# Designing a minibinder for a Nocardioides LysR family regulator

The site on this LysR family transcriptional regulator from Nocardioides poses a problem of mixed chemistry: a binder must cover nonpolar side chains on helices and loops while accommodating the charges and backbone groups among them.

Target sequence, possibly a single domain: MTPPLTGARLSVSLAEIAAFIALVEHGGFTVAARELHLSQPGFSGRISRLERALGVRLVDRGVRRLTLTAEGRAFLPRARQIIESYAAGASVANG

Starting binder, 84 residues: SLSELYYRVALFLALMNFGGLYEKLASGEFSEEEKLEAFRRMVGVEVKSLKELIDFLRNFAKSLPEERRKENEKVVEEVVKKLQ

Computed backbone of the complex, before any changes:
């Protein structure tokens, strides 16, 4: 098995993490895709790539309403911290 | 860039606190050198010992804006416990 799904330069992008946050904040794939100016397949692809990189499912697609898995609920605060840290790096560099 | 570095450090911390697979990396299942190599690959920062890795993480948390510092210090210390 490769080092824990990942090694340095993990394929998870900031765009994929932002897509997950947008999905939760907007409550659905269609609205979130629109807000990010993506096609619905393109948006869904970002979510799927994030799930593959993490080795877990974050979203339960088998129900009418958007529902997070237990893993999705656990990852959400971490996803927010990742975006905030990226922004903090820009703020430090400018300040 | 500093933003990219901060992103990768935060991603490393998130993955160490998320899921059973990454928890195995942080546990006694991997040698110290394997833990260091995982960090090098994910973050792109050279560390020569577990002490250097831990010092780097603690300094990262301290470098964050004040409103983010307390939460991130807590996250770092949780990861430090898993690395040791």
């Amino acid at each position: 098995m490769t080092p824990p799904l990942t090694g340095a330069r993990l394929s998870v992008s900031l765009a994929e993490i932002a897509a997950f946050i947008a999905l939760v904040e907007h409550g659905g794939f269609t609205v979130a895709a629109r807000e990010l100016h993506l096609s619905q397949p393109g948006f869904s692809g970002r979510i799927s790539r994030l799930e593959r990189a993490l080795g877990v499912r974050l979203v339960d697609r088998g129900v009418r309403r958007l529902t997070l898995t237990a893993e999705g609920r656990a990852f959400l605060p971490r996803a927010r911290q990742i975006i905030e840290s990226y922004a903090a790096g820009a703020s430090v560099a400018n300040g | 860039s500093l933003s990219e570095l901060y992103y990768r450090v935060a991603l490393f911390l998130a993955l160490m606190n998320f899921g059973g697979l990454y928890e195995k990396l942080a546990s006694g299942e991997f040698s110290e050198e394997e833990k260091l190599e995982a960090f090098r690959r994910m973050v792109g920062v050279e560390v020569k010992s577990l002490k250097e890795l831990i010092d780097f993480l603690r300094n990262f948390a301290k470098s964050l804006p004040e409103e983010r510092r307390k939460e991130n210090e807590k996250v770092v210390e949780e990861v430090v416990k898993k690395l040791q």

All structures and outcomes here are computed predictions, and none was measured in an experiment. Each trial makes substitutions in the working design, the best binder so far, and is compared with it.

Trial 1. Leu15Glu+Tyr22Lys+Phe56Ile+Val75Lys. Leu15 contacts target Leu10, Tyr22 contacts target Leu5, and Val75 grazes target Arg78 and Gln81; Phe56 has no stable target partner. The modelled interface deteriorates sharply, leaving no reliable placement for the binder. Putting charges beside two target leucines is a plausible cause.

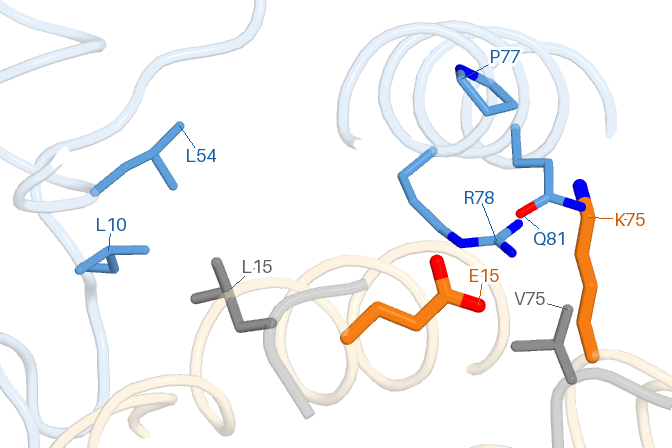
Leu15Glu+Val75Lys overlaid on the working pose near target Leu10, Arg78 and Gln81, with old side chains gray, new ones orange and target residues blue. In every panel, a dashed line is a polar contact in that particular model; the text follows the consensus of the predictions, so the two can differ.

Trial 2. Phe30Tyr+Ala38Ser+Asn72Lys. Phe30 and Asn72 brush target Pro4 and Ser85 respectively, while Ala38 makes no lasting contact. The set is predicted to impair binding severely. No dependable complex emerges, and such faint original contacts do not explain why.

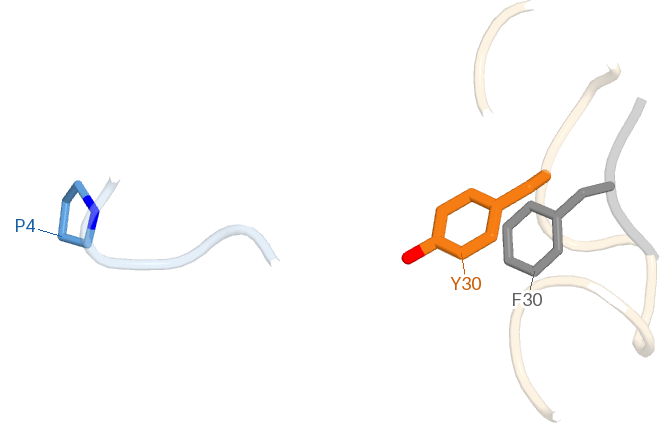
Phe30Tyr beside target Pro4.

Trial 3. Leu2Met+Glu4Met+Arg8Met+Ala14Ser. In the binder's first helix, Leu2 covers target Gly89, Val92 and Ala93, Glu4 skims target Tyr86, Arg8 meets the like-charged target Arg9, and Ala14 fits against target Arg78 and Ile82. The modelled interface deteriorates greatly, and its geometry becomes uncertain. Any relief of charge repulsion may be outweighed by disturbed packing or a less stable helix.

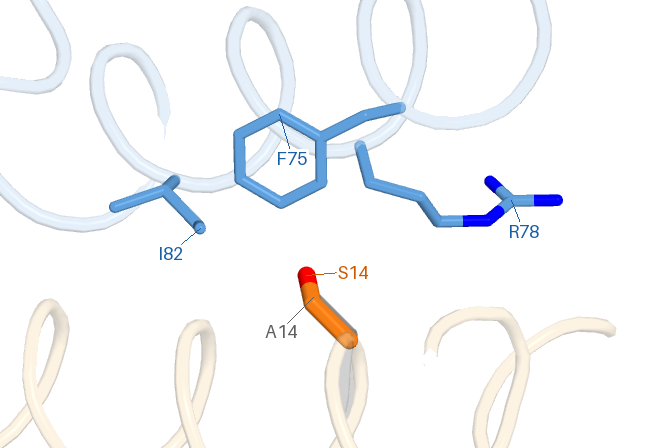
Ala14Ser overlaid near target Phe75, Arg78 and Ile82.

Trial 4. Leu2Met+Tyr6Asp+Met42Glu+Val75Ile. Tyr6 lies against target Ser85, Ala88 and Gly89, beside the patch that binder Leu2 covers; Val75 makes marginal contact and Met42 nothing consistent. These substitutions are predicted to impair binding heavily, with no clear docking position. Aspartate probably cannot replace an aromatic ring spread over small residues.

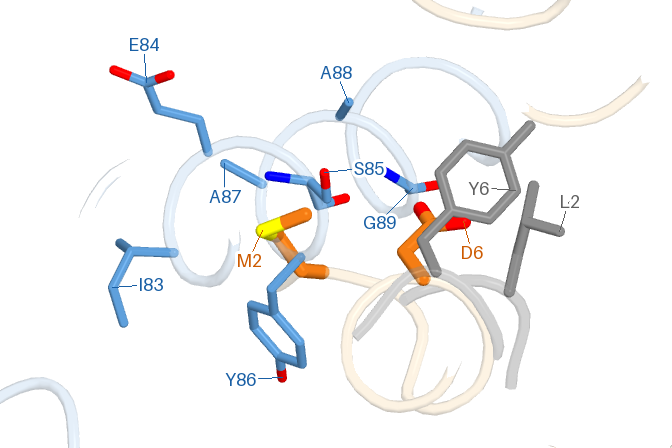
Leu2Met+Tyr6Asp overlaid near target Ser85, Ala88 and Gly89.

Trial 5. Leu2Met+Leu11Lys+Tyr22Leu+Pro65Asp. Leu11 rests on target Leu10 and Val12, while Leu2, Tyr22 and Pro65 reach target Val92, Leu5 and Ala88 respectively. The modelled interface deteriorates badly and loses its defined arrangement. Burying new charges against nonpolar partners may be the cost.

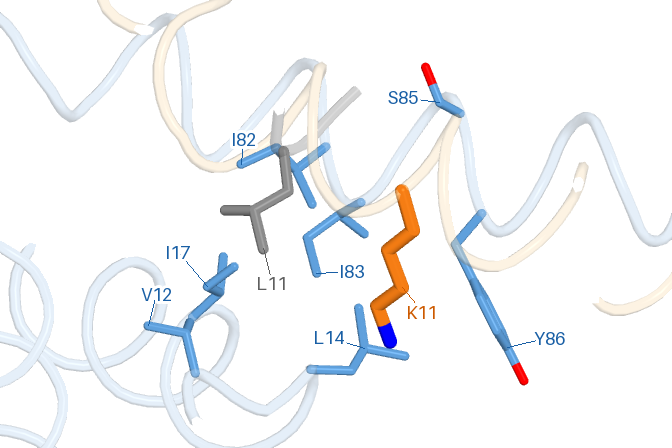
Leu11Lys overlaid near target Val12, Leu14 and Ile82.

Trial 6. Leu2Ile+Leu11Ser+Pro65Tyr. Leu2 and Pro65 contact the target's last helix, and Leu11 covers target Leu10 and Val12. The combination is predicted to impair binding greatly, leaving the pose unresolved. Serine, like lysine, may lack the hydrophobic surface that binder position 11 needs, though neither was tested alone.

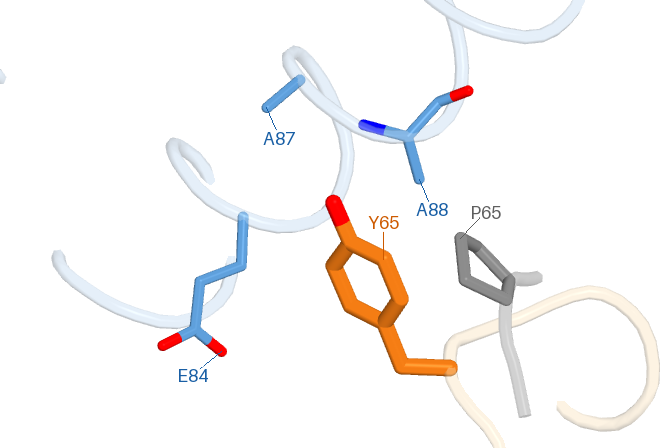
Pro65Tyr near target Glu84, Ala87 and Ala88.

Trial 7. Tyr6Leu+Arg41Leu+Glu71Gln+Val75Lys. Tyr6 lies along the target's last helix, and Arg41 skims target Gly7, Ala8 and Arg9. Binder Glu71 hydrogen-bonds to target Gln81, which Val75 also brushes. The modelled interface deteriorates steeply, with no trustworthy new contacts. Losing the ring or altering the polar pairing could each contribute.

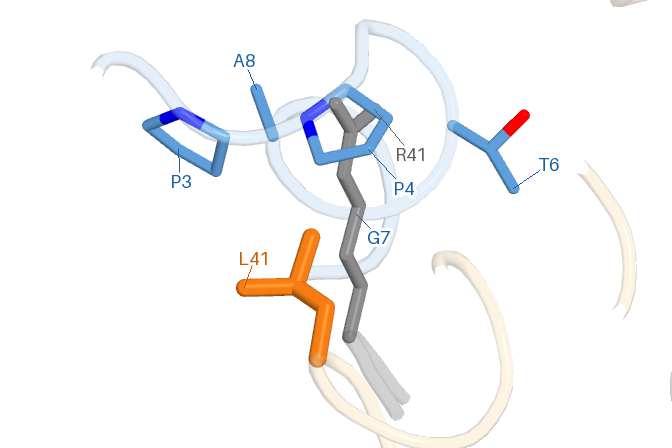
Arg41Leu near target Thr6, Gly7 and Ala8.

Trial 8. Leu21Tyr+Tyr22Lys+Phe30Tyr+Asn72Lys. Leu21 and Tyr22, in the binder's second helix, contact target Leu5; Phe30 and Asn72 graze target Pro4 and Ser85 respectively. The set is predicted to improve binding greatly, and all four substitutions enter the working design. Tyr21 spans target Thr2, Pro3, Leu5, Leu10 and Leu54 and hydrogen-bonds to the backbone of target Ala53. Tyr30 and Met16 now cover target Leu5, Tyr7 gains target Ser13, and the Asn17 backbone bonds to target Arg78. However, Lys22 brings a like charge near that arginine, Lys72 only brushes the target, and Arg68 loses its packing against target Glu84. Tyr21 seems the likeliest contributor, pairing a broad ring with a polar anchor, but no variant isolates it. The other three all appeared in rejected sets, so a set's outcome need not apply to each member.

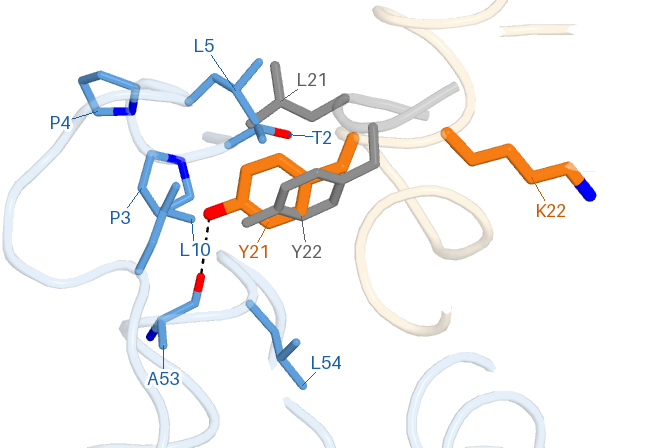
Leu21Tyr+Tyr22Lys near target Pro3, Leu5, Leu10, Ala53 and Leu54.

Trial 9. Leu2Asn+Phe18Ile+Tyr21Phe+Lys24Arg. Phe18, in a binder loop, nestles among target Leu54, Val56, Glu71, Ala74, Phe75 and Arg78. Tyr21 bonds to target Ala53, Leu2 covers target Val92, and Lys24 grazes target Thr2. The modelled interface deteriorates drastically and no longer settles. Phenylalanine lacks the bonding hydroxyl, and isoleucine may fill the pocket poorly; either could matter.

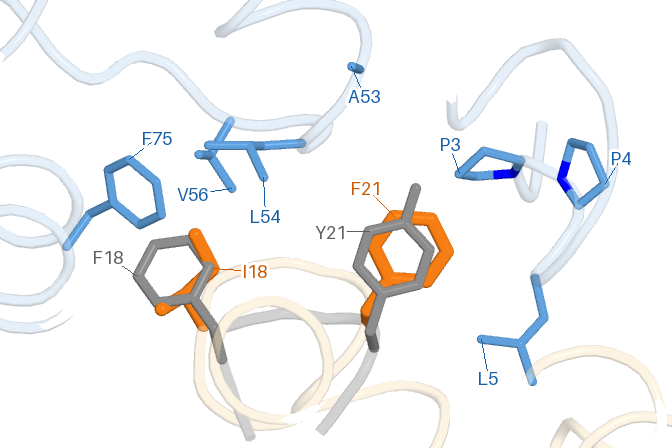
Tyr21Phe+Phe18Ile near target Ala53, Leu54, Val56 and Phe75.

Trial 10. Leu2Thr+Met16Pro+Glu37Asp+Phe60Arg. Leu2, Met16 and Glu37 meet target Val92, Leu5 and Thr6 respectively, and Phe60 skims target Ser85. Together the changes are predicted to impair binding severely, with no credible placement. Proline in a helix and arginine replacing a hydrophobic ring could both disturb the binder's fold.

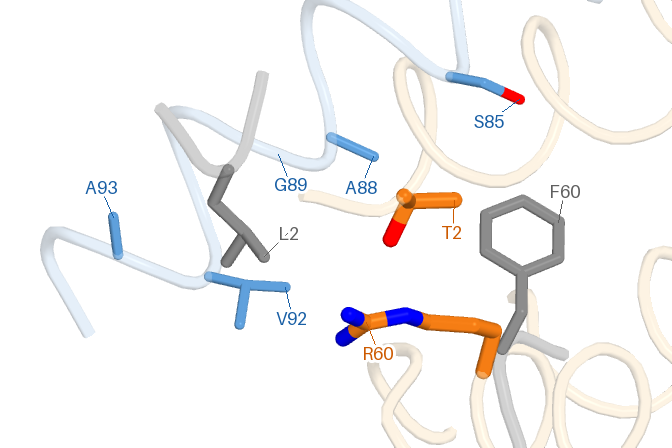
Phe60Arg+Leu2Thr overlaid near target Ser85, Gly89 and Val92.

Trial 11. Ser3Trp+Arg41Leu+Glu71Gly. All three original residues make hydrogen bonds: Ser3 to the target backbone at Tyr86 and Ala90, Arg41 to it at Thr6, and binder Glu71 to target Gln81. The modelled interface deteriorates sharply, and the docking becomes unreliable. Those bonds are probably lost, and tryptophan may crowd a close approach between helices.

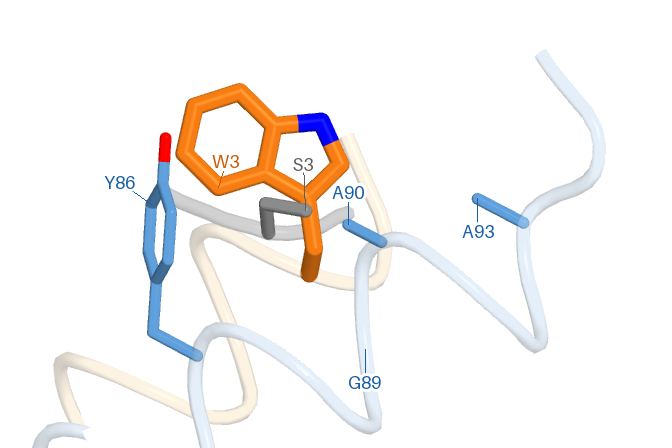
Ser3Trp near target Tyr86, Gly89, Ala90 and Ala93.

Trial 12. Asn17Asp+Phe18Arg+Lys24Arg+Glu34Ile. The Asn17 backbone bonds to target Arg78, Phe18 fills the adjoining pocket, Lys24 brushes target Thr2, and Glu34 contacts target Thr6. This set is predicted to impair binding heavily, leaving the complex ill defined. Arginine likely suits the largely nonpolar pocket poorly, especially beside target Arg78.

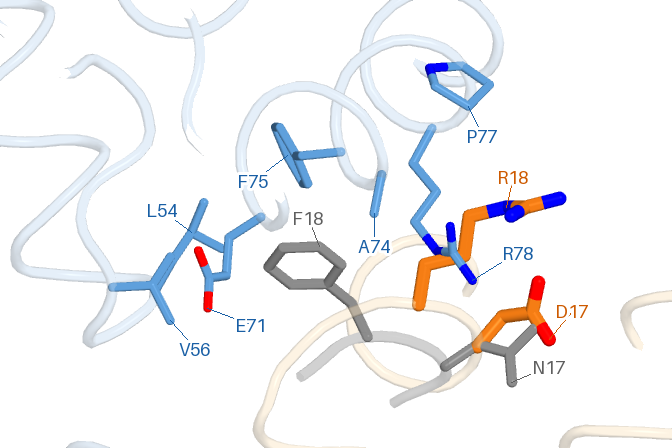
Phe18Arg+Asn17Asp overlaid near target Leu54, Phe75 and Arg78.

Trial 13. Tyr6Glu+Leu15Tyr+Asn17Ala. Tyr6 covers target Ser85, Ala88 and Gly89, Leu15 grazes target Leu10 and Leu54, and Asn17 bonds through its backbone to target Arg78. The modelled interface deteriorates greatly, with no secure pose. Aspartate, leucine and glutamate at binder position 6 have each accompanied a loss, suggesting that the ring matters.

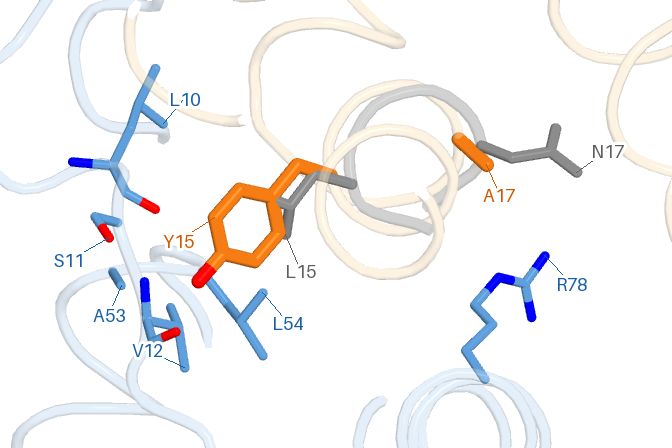
Leu15Tyr+Asn17Ala overlaid near target Leu10, Leu54 and Arg78.

Trial 14. Tyr7Met+Leu15Glu+Phe18Tyr+Tyr30Leu. Tyr7 hydrogen-bonds to the backbone of target Val12, Ser13 and Leu14 and leans on target Ile82 and Tyr86. Leu15 skims target Leu10, Phe18 occupies its pocket, and Tyr30 covers target Leu5. The substitutions are predicted to impair binding drastically, and the binder's position becomes doubtful. Lost Tyr7 bonds and new polar groups in nonpolar surroundings are both plausible causes.

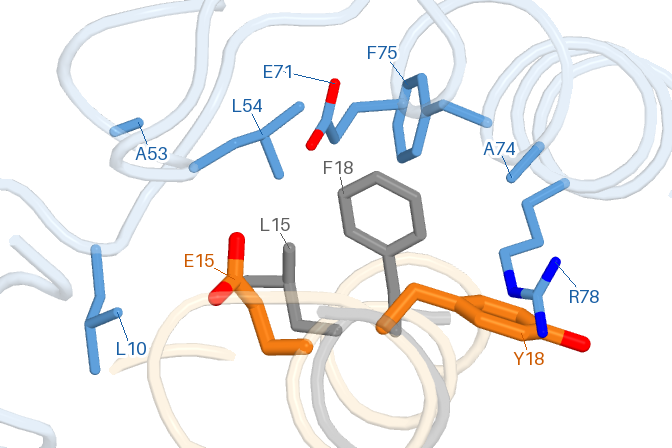
Phe18Tyr+Leu15Glu overlaid near target Leu10, Leu54 and Phe75.

Trial 15. Tyr7Ile+Gly20His+Tyr30Phe. Tyr7 bridges the target backbone around Ser13 and the target's last helix, Gly20 brushes target Thr2, and Tyr30 contacts target Leu5. The modelled interface deteriorates severely, without a dependable arrangement. Like methionine, isoleucine offers neither ring nor hydroxyl, which may explain both results at binder position 7.

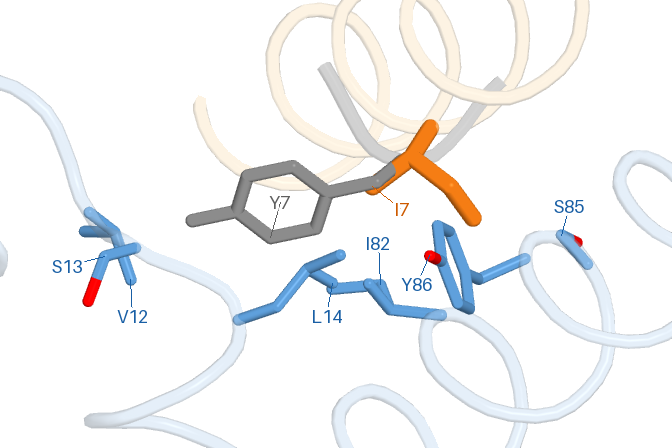
Tyr7Ile near target Val12, Ser13, Leu14, Ile82 and Tyr86.

Trial 16. Lys51Glu+Leu53Met+Phe56Ile. All three sit in the binder's fourth helix, without lasting target contacts. The modelled interface improves, and all three join the working design. The new residues also make no stable contact, though Lys24 now rests against target Thr2. The contacts say little about the cause, which may be an adjustment within the binder.

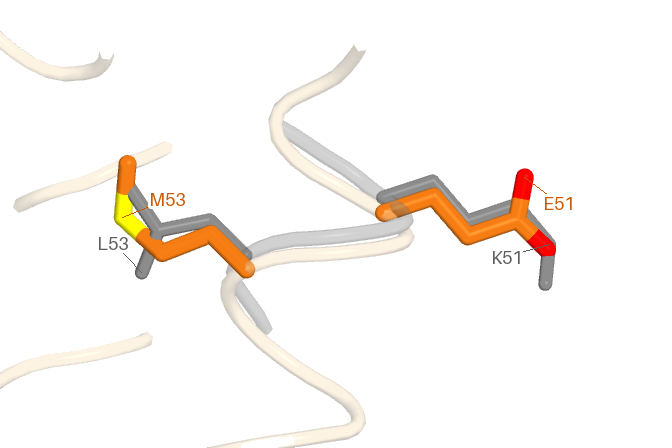
Lys51Glu+Leu53Met, with no target residue close enough to draw.

The best design overall comes from trial 16 and carries Leu21Tyr+Tyr22Lys+Phe30Tyr+Lys51Glu+Leu53Met+Phe56Ile+Asn72Lys. Together these are predicted to improve binding greatly over the start, and the interface is modelled with confidence.

Final sequence: SLSELYYRVALFLALMNFGGYKEKLASGEYSEEEKLEAFRRMVGVEVKSLEEMIDILRNFAKSLPEERRKEKEKVVEEVVKKLQ

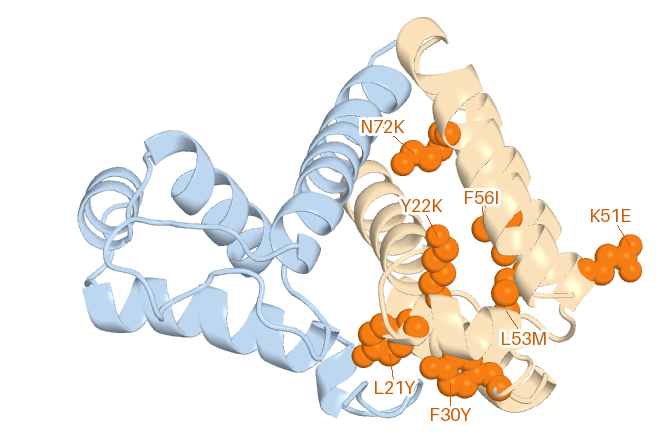
The final complex, with the target pale blue, the binder pale orange and side chains that differ from the start as orange spheres.

The predictions favor nonpolar coverage secured by hydrogen bonds to the target backbone, although every positional preference is inferred from grouped substitutions. Binder aromatics carry much of the interface: Tyr6 over target Ala88 and Gly89, Tyr7 between target Ser13 and Ile82, Phe18 beside target Leu54 and Phe75, and Tyr21 reaching from target Leu5 to Ala53. Binder positions 7 and 21 appear to want a hydroxyl as well as a ring.

Around these, the favored binder keeps hydrophobic side chains at positions 2, 11, 15, 16 and 30, small ones at 3 and 14, and hydrogen bonds from Ser3, Arg41 and Glu71. The predictions argue against placing charges on the target's leucine and valine patches, stripping the central rings, putting bulk at binder position 3, or introducing proline into the binder's first helix.